The starting design was a 124-residue nanobody that sat against the helices, strands and loops of an SCP2 domain-containing protein from Parvularcula, touching it with all three CDR loops and a little framework.

Target sequence: MVDEDIIDAAHTFFISSFEGVIRIEVLDATFALWIDGRGTGMPLISRDPPADLQSHFCLWRVDYIDLMPILREGARRLEASFITGRLAISGDMGVMARLEIGDG

Starting nanobody: EVQLVESGGGVVQPGGSLRLSCAASGFAFSDYNMYWYRQAAGIERELIAAINTDGDTVYVDSVKGRFTISRDNSENTMYLQMNSLRAEDTGLYYCARRGYYRRGGMSVIKDLSWGQGTLVTVSS

Here is the predicted structure of the unmutated complex.
């Protein structure tokens, strides 16, 4: 299930720093993706946890089939997925207020 | 209560075709993602195909091009059309549903609900 398409989609979705870290738990494919937005410029995306992670990250829980449309279509799909419960967000919620997303 | 009932399994020769059905009840079928998993002997259940509420589909590489997942929301039924079957496709096939709900403004994603499974045997 995990392939380079999801990494590429994440790079198109996460376009600027957001002073935090997101962990995306992909439930139906049983893996996680880490988005490190603590630096400046483009976030770092990895299957491995970021270095120097202190205590907090924003947790996304979602199935792959729902995550791919979010990453490809942007803010509209993100909002719809959250409102319908297909995307669960918890932990460091402040990240969501700082997140800048490309137009979908 | 959620109920998922698979049917359409059977014995087929390599190269043959089968169509599996999953009859769903106890929930608003059109509002939920649906999944096909399979389990071969000695292996954990593995996702093979998924279809979301918009009709988008995902397949694992081993079945891509041979299997087609579809849904009929008016009949509360999901399907798996399996073509060009191979011996390695032998196993129990399960349909599954992901549960969601909101509690106090928070979304909760539940574990998958499963059917009983239908057996597919591909033998020469």
């Amino acid at each position: 299930m995990v392939d380079e398409d999801i990494i590429d989609a994440a790079h198109t979705f996460f376009i600027s720093s957001f002073e935090g870290v997101i962990r995306i738990e992909v439930l139906d494919a049983t893996f996680a993706l880490w988005i490190d937005g603590r630096g400046t410029g483009m976030p770092l995306i990895s299957r491995d946890p970021p270095a120097d992670l202190q205590s907090h990250f924003c947790l996304w829980r979602v199935d792959y089939i729902d995550l791919m449309p979010i990453l490809r279509e942007g803010a509209r799909r993100l909002e719809a997925s959250f409102i319908t419960g297909r995307l669960a967000i918890s932990g460091d919620m402040g990240v969501m207020a700082r997140l800048e997303i490309g137009d979908g | 209560e959620v109920q998922l009932v698979e049917s359409g399994g059977g014995v087929v020769q390599p190269g043959g075709s089968l169509r599996l059905s999953c009859a769903a009840s106890g929930f608003a079928f059109s509002d939920y993602n649906m999944y096909w998993y399979r389990q071969a002997a000695g292996i954990e259940r593995e996702l093979i195909a998924a279809i979301n509420t918009d009709g988008d589909t995902v397949y694992v590489d081993s079945v891509k091009g041979r299997f087609t997942i579809s849904r009929d929301n008016s009949e509360n039924t999901m399907y798996l059309q399996m073509n060009s079957l191979r011996a390695e496709d032998t196993g129990l096939y399960y349909c599954a549903r992901r549960g969601y709900y909101r509690r106090g403004g928070m979304s909760v994603i539940k574990d998958l609900s499963w059917g009983q499974g239908t057996l597919v045997t591909v033998s020469s």

Every structure and binding effect described here is a computed prediction, not an experimental finding. Residues are numbered sequentially along each chain, without an antibody numbering scheme.

From CDR1, N33 and Y35 hydrogen-bonded to the target's D66 and D63, respectively. CDR2 laid N52 and V58 against target I65 and paired D54 with target R77. In CDR3, R98 formed a salt bridge with target D63, while Y100, R102, S107 and I109 spread along the target's stretch from F82 to A88. Each variant was built on the best design so far, called the template.

The predicted effect of N52Y/I109R on binding was unfavorable. Binder N52 had rested on target I65, and I109 against target L27, R61 and A88. The variant could not be placed reliably, so its contacts are unknown. An arginine may have been unwelcome beside target R61, though the bulkier tyrosine could also have been responsible.

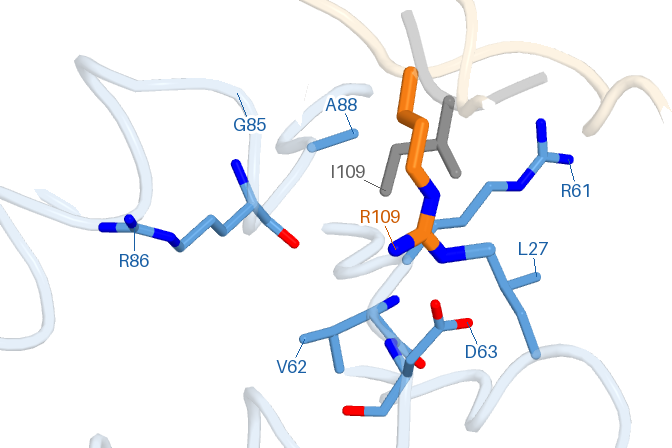
I109R near target L27, R61 and A88, with the old side chain in gray, the new one in orange and target residues in blue. Throughout, dashed lines are the polar contacts of just the one model drawn; the discussion ignores those that don't recur across predictions.

With R98Y/I109L, the modelled interaction suffered. No dependable pose emerged, but tyrosine has no positive charge to replace the salt bridge from binder R98 to target D63. Leucine kept position 109 hydrophobic while altering its shape, and its share of the loss cannot be separated.

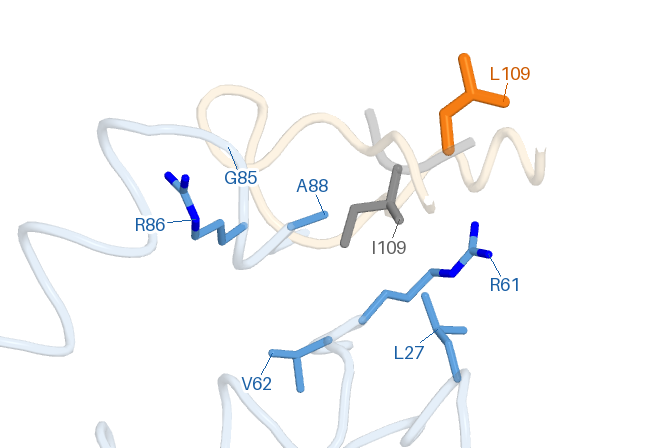
I109L laid onto the earlier design's pose, near target L27, R61 and A88.

The T57I/S107P variant was predicted to bind more strongly and became the template. Binder S107 had hydrogen-bonded to the backbone of target F82. Proline gave up that bond and packed against F82, keeping contact with G85 and A88, so its nonpolar ring plausibly suited this patch. Position 57 only grazed target I65 before and after. Elsewhere, binder D56 gained a salt bridge to target R77, while L47 and Y100 slipped off target M1 and G85, respectively.

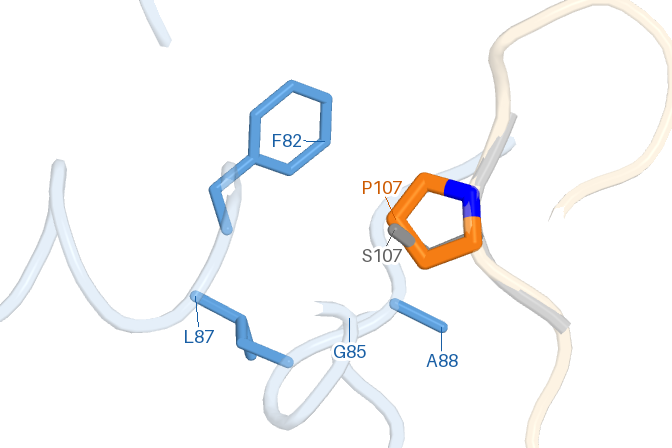
S107P beside target F82, G85, L87 and A88.

Built into this template, D31I/N33Q loosened predicted binding. The backbone of binder D31 had hydrogen-bonded to target R86, and N33 to target D66. The variant's placement was too uncertain to show what became of either bond. Losing a negative charge near R86 is one possible cause.

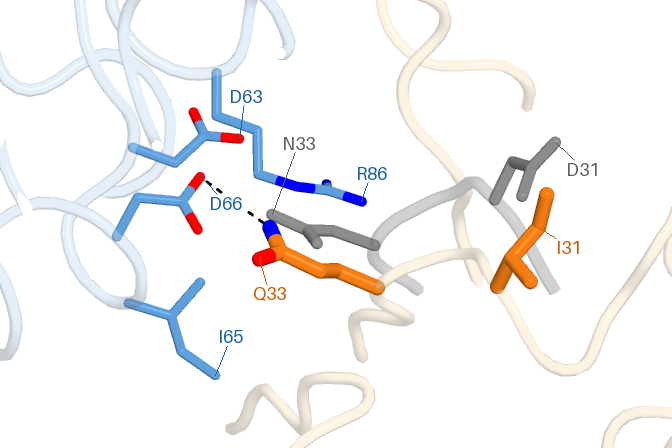
D31I and N33Q with target D63, I65, D66 and R86.

Compared with the template, N33Q/D56Y produced about equivalent binding in the model and was not kept. The longer Q33 hydrogen-bonded to both D66 and R86 of the target, and Y56 traded a salt bridge with target R77 for packing on I65 and P69. The framework gained contacts with target D28 and A29, but binder D54 also lost R77, and D31 and I109 lost backbone hydrogen bonds. Gains and losses seem to have cancelled.

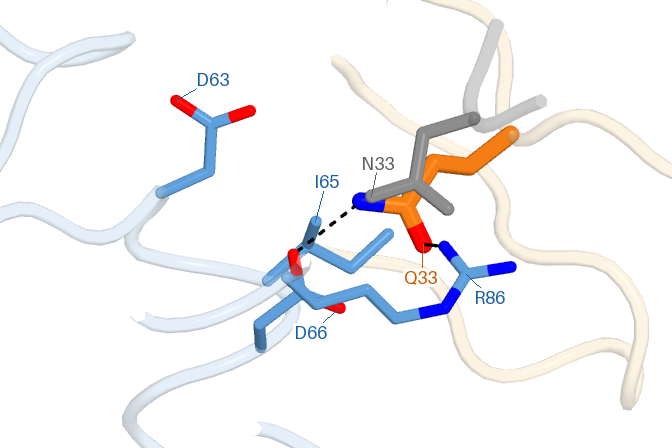
N33Q with target D63, I65, D66 and R86.

Predicted affinity was compromised by D56V/Y100L. These changes removed the binder's D56 carboxylate, which had paired with target R77, and the aromatic ring that had lain against target R86. Aliphatic side chains may be poorer partners for those arginines, although there was no trustworthy pose to check this against.

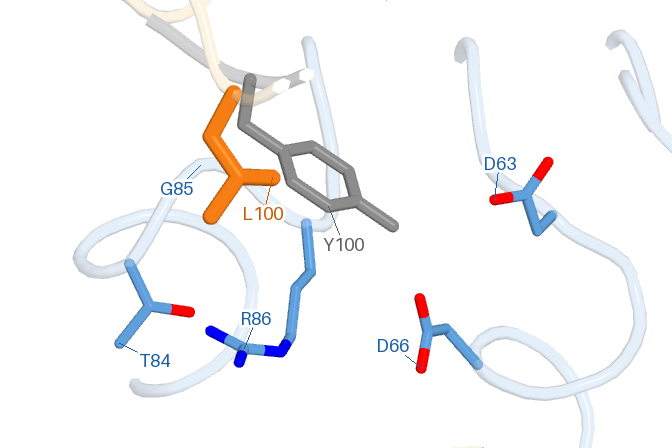
Y100L near target T84, G85 and R86.

The computed effect of V108I/K110G was strongly favorable, and both changes joined the template. Neither binder position touched the target steadily before or after, and binder R102 lost its hydrogen bond to the backbone of target F82. The contacts do not explain the gain. Perhaps glycine or the larger isoleucine helped CDR3 adopt a more suitable shape.

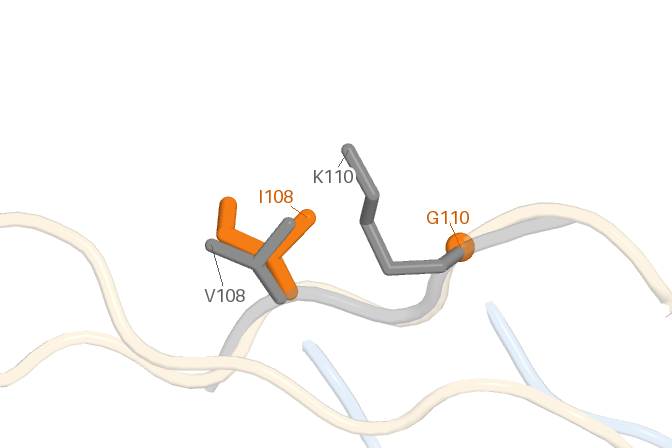
V108I and K110G, with no target residue close enough to be drawn.

The predicted interaction suffered badly with R98K/R102M. In the template, R98 lay against target L27 and bridged to D63, while R102 now hydrogen-bonded to the backbone of target I83. The variant found no convincing position on the target. Lysine retains the charge but lacks arginine's broad hydrogen-bonding head, and methionine's side chain cannot donate such a bond, so either change could have hurt.

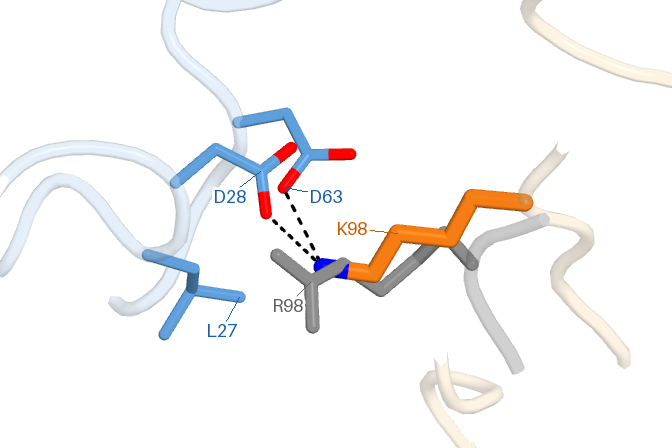
R98K with target L27, D28 and D63.

The N33D/Y35S variant was expected to bind less strongly than the template. Binder D33 gained a salt bridge to target R86, but put a negative charge beside target D66, formerly a hydrogen-bond partner. The small S35 lost the tyrosine's contacts with target D28, D63 and I65. Repulsion and lost packing probably outweighed the new bridge.

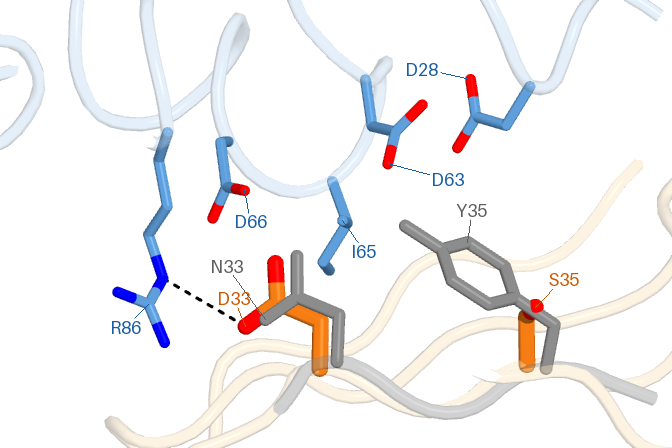
N33D and Y35S with target D28, D63, I65, D66 and R86.

Introducing Y35F/Y59P tightened modelled binding, and the pair was carried forward. Binder F35 kept a ring against target D28 and D63, although the hydrogen bond to D63 and the contact with I65 disappeared. The hydroxyl thus appeared dispensable. P59, like the tyrosine before it, made no lasting target contact, but may have acted through backbone shape. Binder L47 picked up target M1 and A29, while binder D61 came near the like-charged target D3.

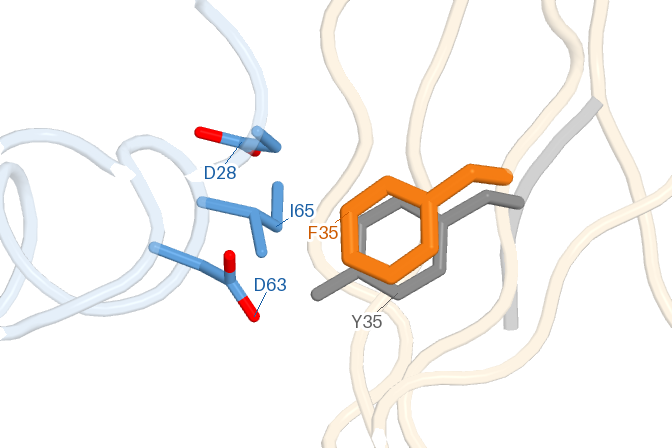
Y35F with target D28, D63 and I65.

Relative to the new template, F35Y/R98F produced much looser predicted binding, with no reliable pose. Position 35 merely regained the tyrosine of earlier templates, so suspicion falls mainly on binder F98. Phenylalanine might still pack against target L27, but it cannot form arginine's salt bridge with target D63.

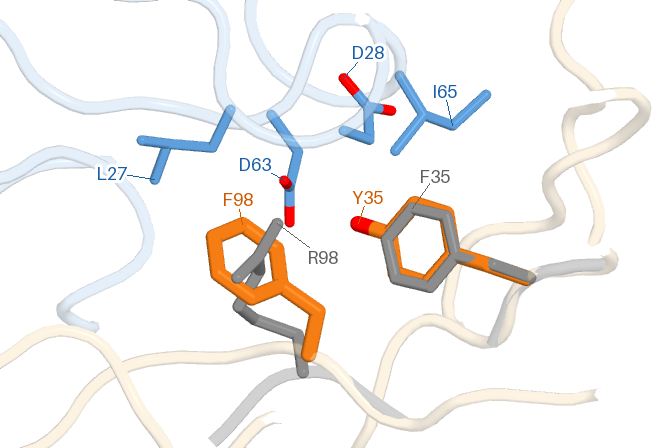
F35Y and R98F laid onto the earlier design's pose, near target L27, D28, D63 and I65.

Computed affinity was severely compromised by M106F/P107G. Binder M106 and P107 had both leaned on target F82, with the proline also covering G85. Afterward, F106 had no stable contact and G107 only brushed target G85 and A88. Losing the hold on F82 is a likely explanation, and glycine may also have made the loop too mobile.

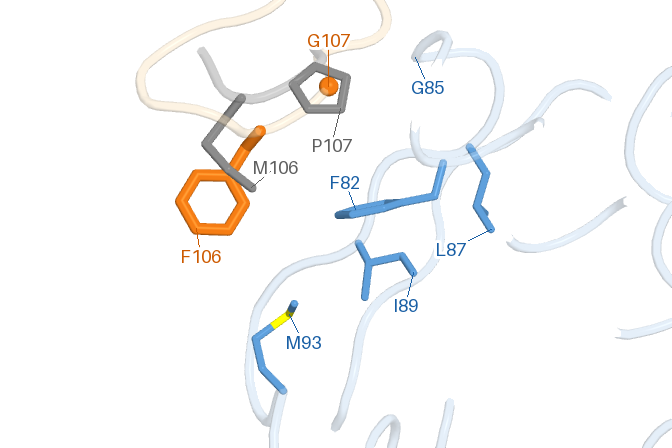
M106F and P107G near target F82, G85 and L87.

For I57M/I109E, the predicted effect was strongly unfavorable. Binder I109 had nestled among target L27, R86, L87 and A88 and made a backbone hydrogen bond to R61. Glutamate retained only the L27 contact, suggesting that a carboxylate fits this largely nonpolar spot poorly. Position 57 still skimmed target I65, and a new hydrogen bond from binder T53 to target R86 apparently could not compensate.

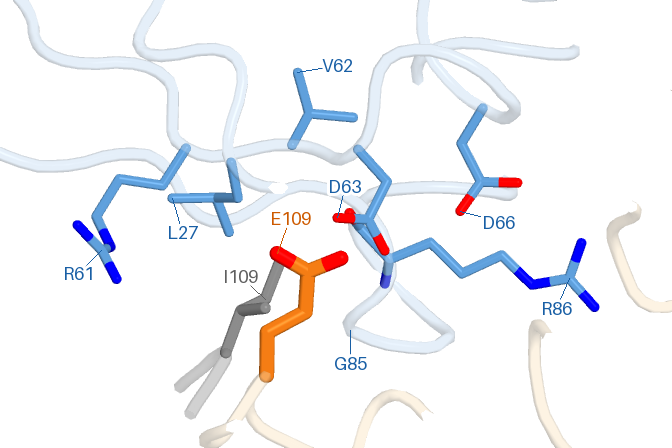
I109E near target L27, R61, D63 and R86.

The modelled interaction suffered greatly with T53S/P107T. Binder position 53 remained at the fringe of target R86, but T107 kept only target G85 and let go of F82. Binder R102 also lost its bond to target I83, and I109 its packing on R86, although N33 gained a bond to target D63. Proline may have been holding its CDR3 neighbors in place.

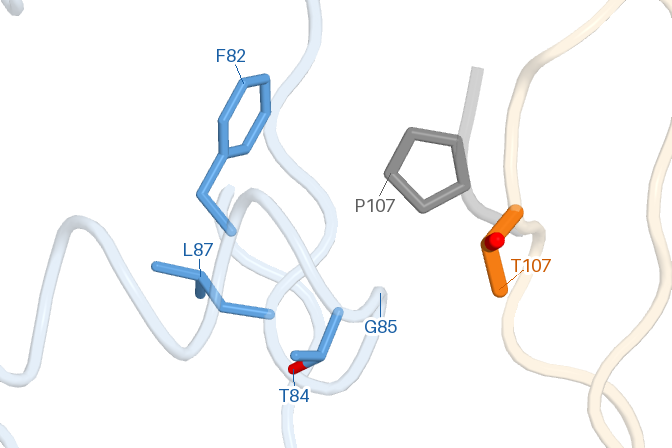
P107T with target F82, T84, G85 and L87.

The F35D/P107T variant was predicted to bind far less strongly than the template, and its position on the target was unresolved. Besides removing the proline that had met target F82 and G85, it put an acid where the binder's ring had touched target D28 and D63, which would be expected to cause repulsion.

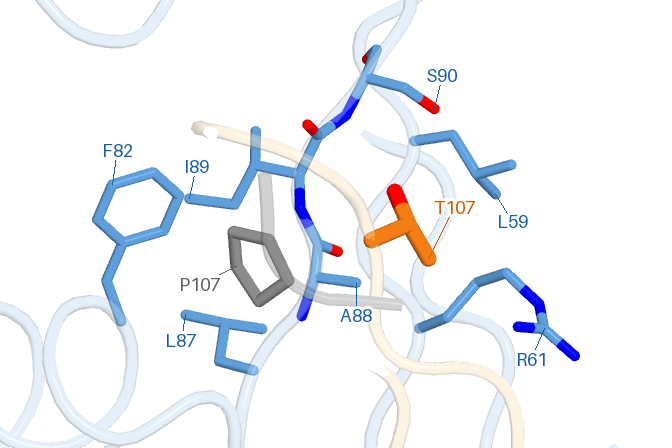
P107T laid onto the earlier design's pose, near target F82, L87 and A88.

Placed in the template, A50V/D56S sharply loosened predicted binding. Binder A50 and D56 both rested against target I65 at this stage. Valine may have crowded that spot, or serine may have offered too little surface, but without a credible pose both ideas remain guesses.

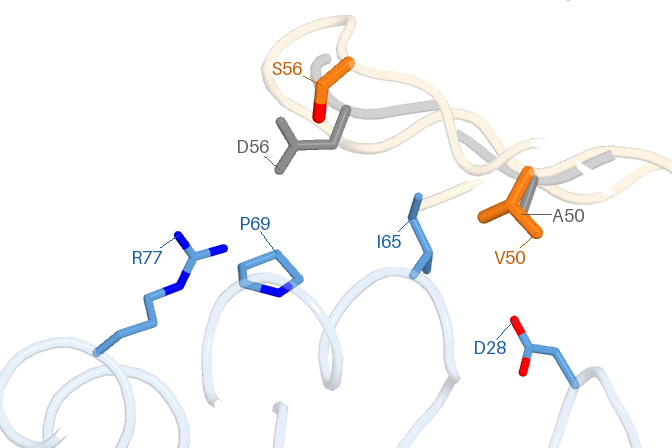
A50V and D56S laid onto the earlier design's pose, near target D28, I65, P69 and R77.

Set against the template, N52W/D54Y gave far looser computed binding. Binder N52 had packed on target I65 and hydrogen-bonded to its backbone and to D66, while D54 bridged to target R77. The new contacts could not be established, but two large aromatics seem unlikely to reproduce that compact polar arrangement.

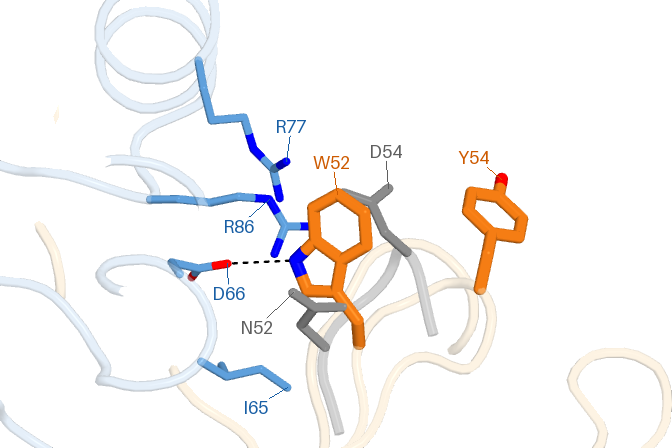
N52W and D54Y with target I65, D66, R77 and R86.

Predicted affinity fell steeply with F35R/P107T. Binder R35 formed salt bridges with target D28 and D63, where the phenyl ring had packed. However, T107 touched target T84 instead of F82 and G85, binder N52 lost its bond to target D66, and the framework came away from target M1. Every variant carrying P107T fared badly, so the arginine's own effect is unclear, but its salt bridges did not rescue the pair.

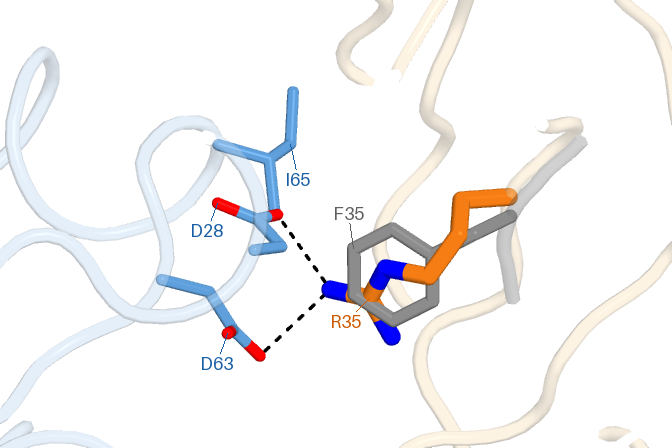
F35R with target D28, D63 and I65.

The best design overall was Y35F/T57I/Y59P/S107P/V108I/K110G. It was predicted to bind far better than the start, with moderate confidence in the modelled interface.

Final nanobody: EVQLVESGGGVVQPGGSLRLSCAASGFAFSDYNMFWYRQAAGIERELIAAINTDGDIVPVDSVKGRFTISRDNSENTMYLQMNSLRAEDTGLYYCARRGYYRRGGMPIIGDLSWGQGTLVTVSS

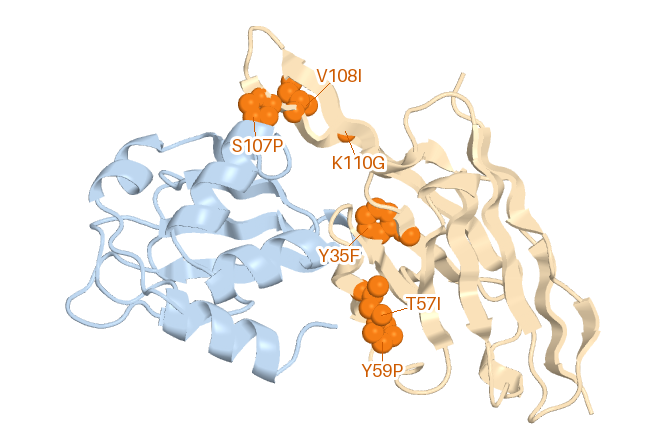
The final complex, with the target in pale blue, the binder in pale orange and side chains that differ from the start as orange spheres.

Because changes came in pairs, lessons about single positions are inferences. At the target's acidic patch of D28, D63 and D66, the predictions favor a binder with an aromatic ring at 35, arginine at 98 and a neutral amide at 33. Around target I65 they favor compact residues such as A50, N52 and V58, with binder D54 reaching target R77 and framework L47 covering target M1, D28 and A29.

Along the target's F82 to A88 stretch, the predictions favor nonpolar packing from binder M106, P107 and I109, supported by Y100 against target R86 and R102 bonded to the backbone of I83. Isoleucine at 108 and glycine at 110 are worth keeping together, since the largest predicted gain came from this pair without steady contact from either. The changes to avoid are those that accompanied weaker predicted binding: charge at 109, acids at 33 or 35, bulky aromatics at 52, and replacement of R98 or P107.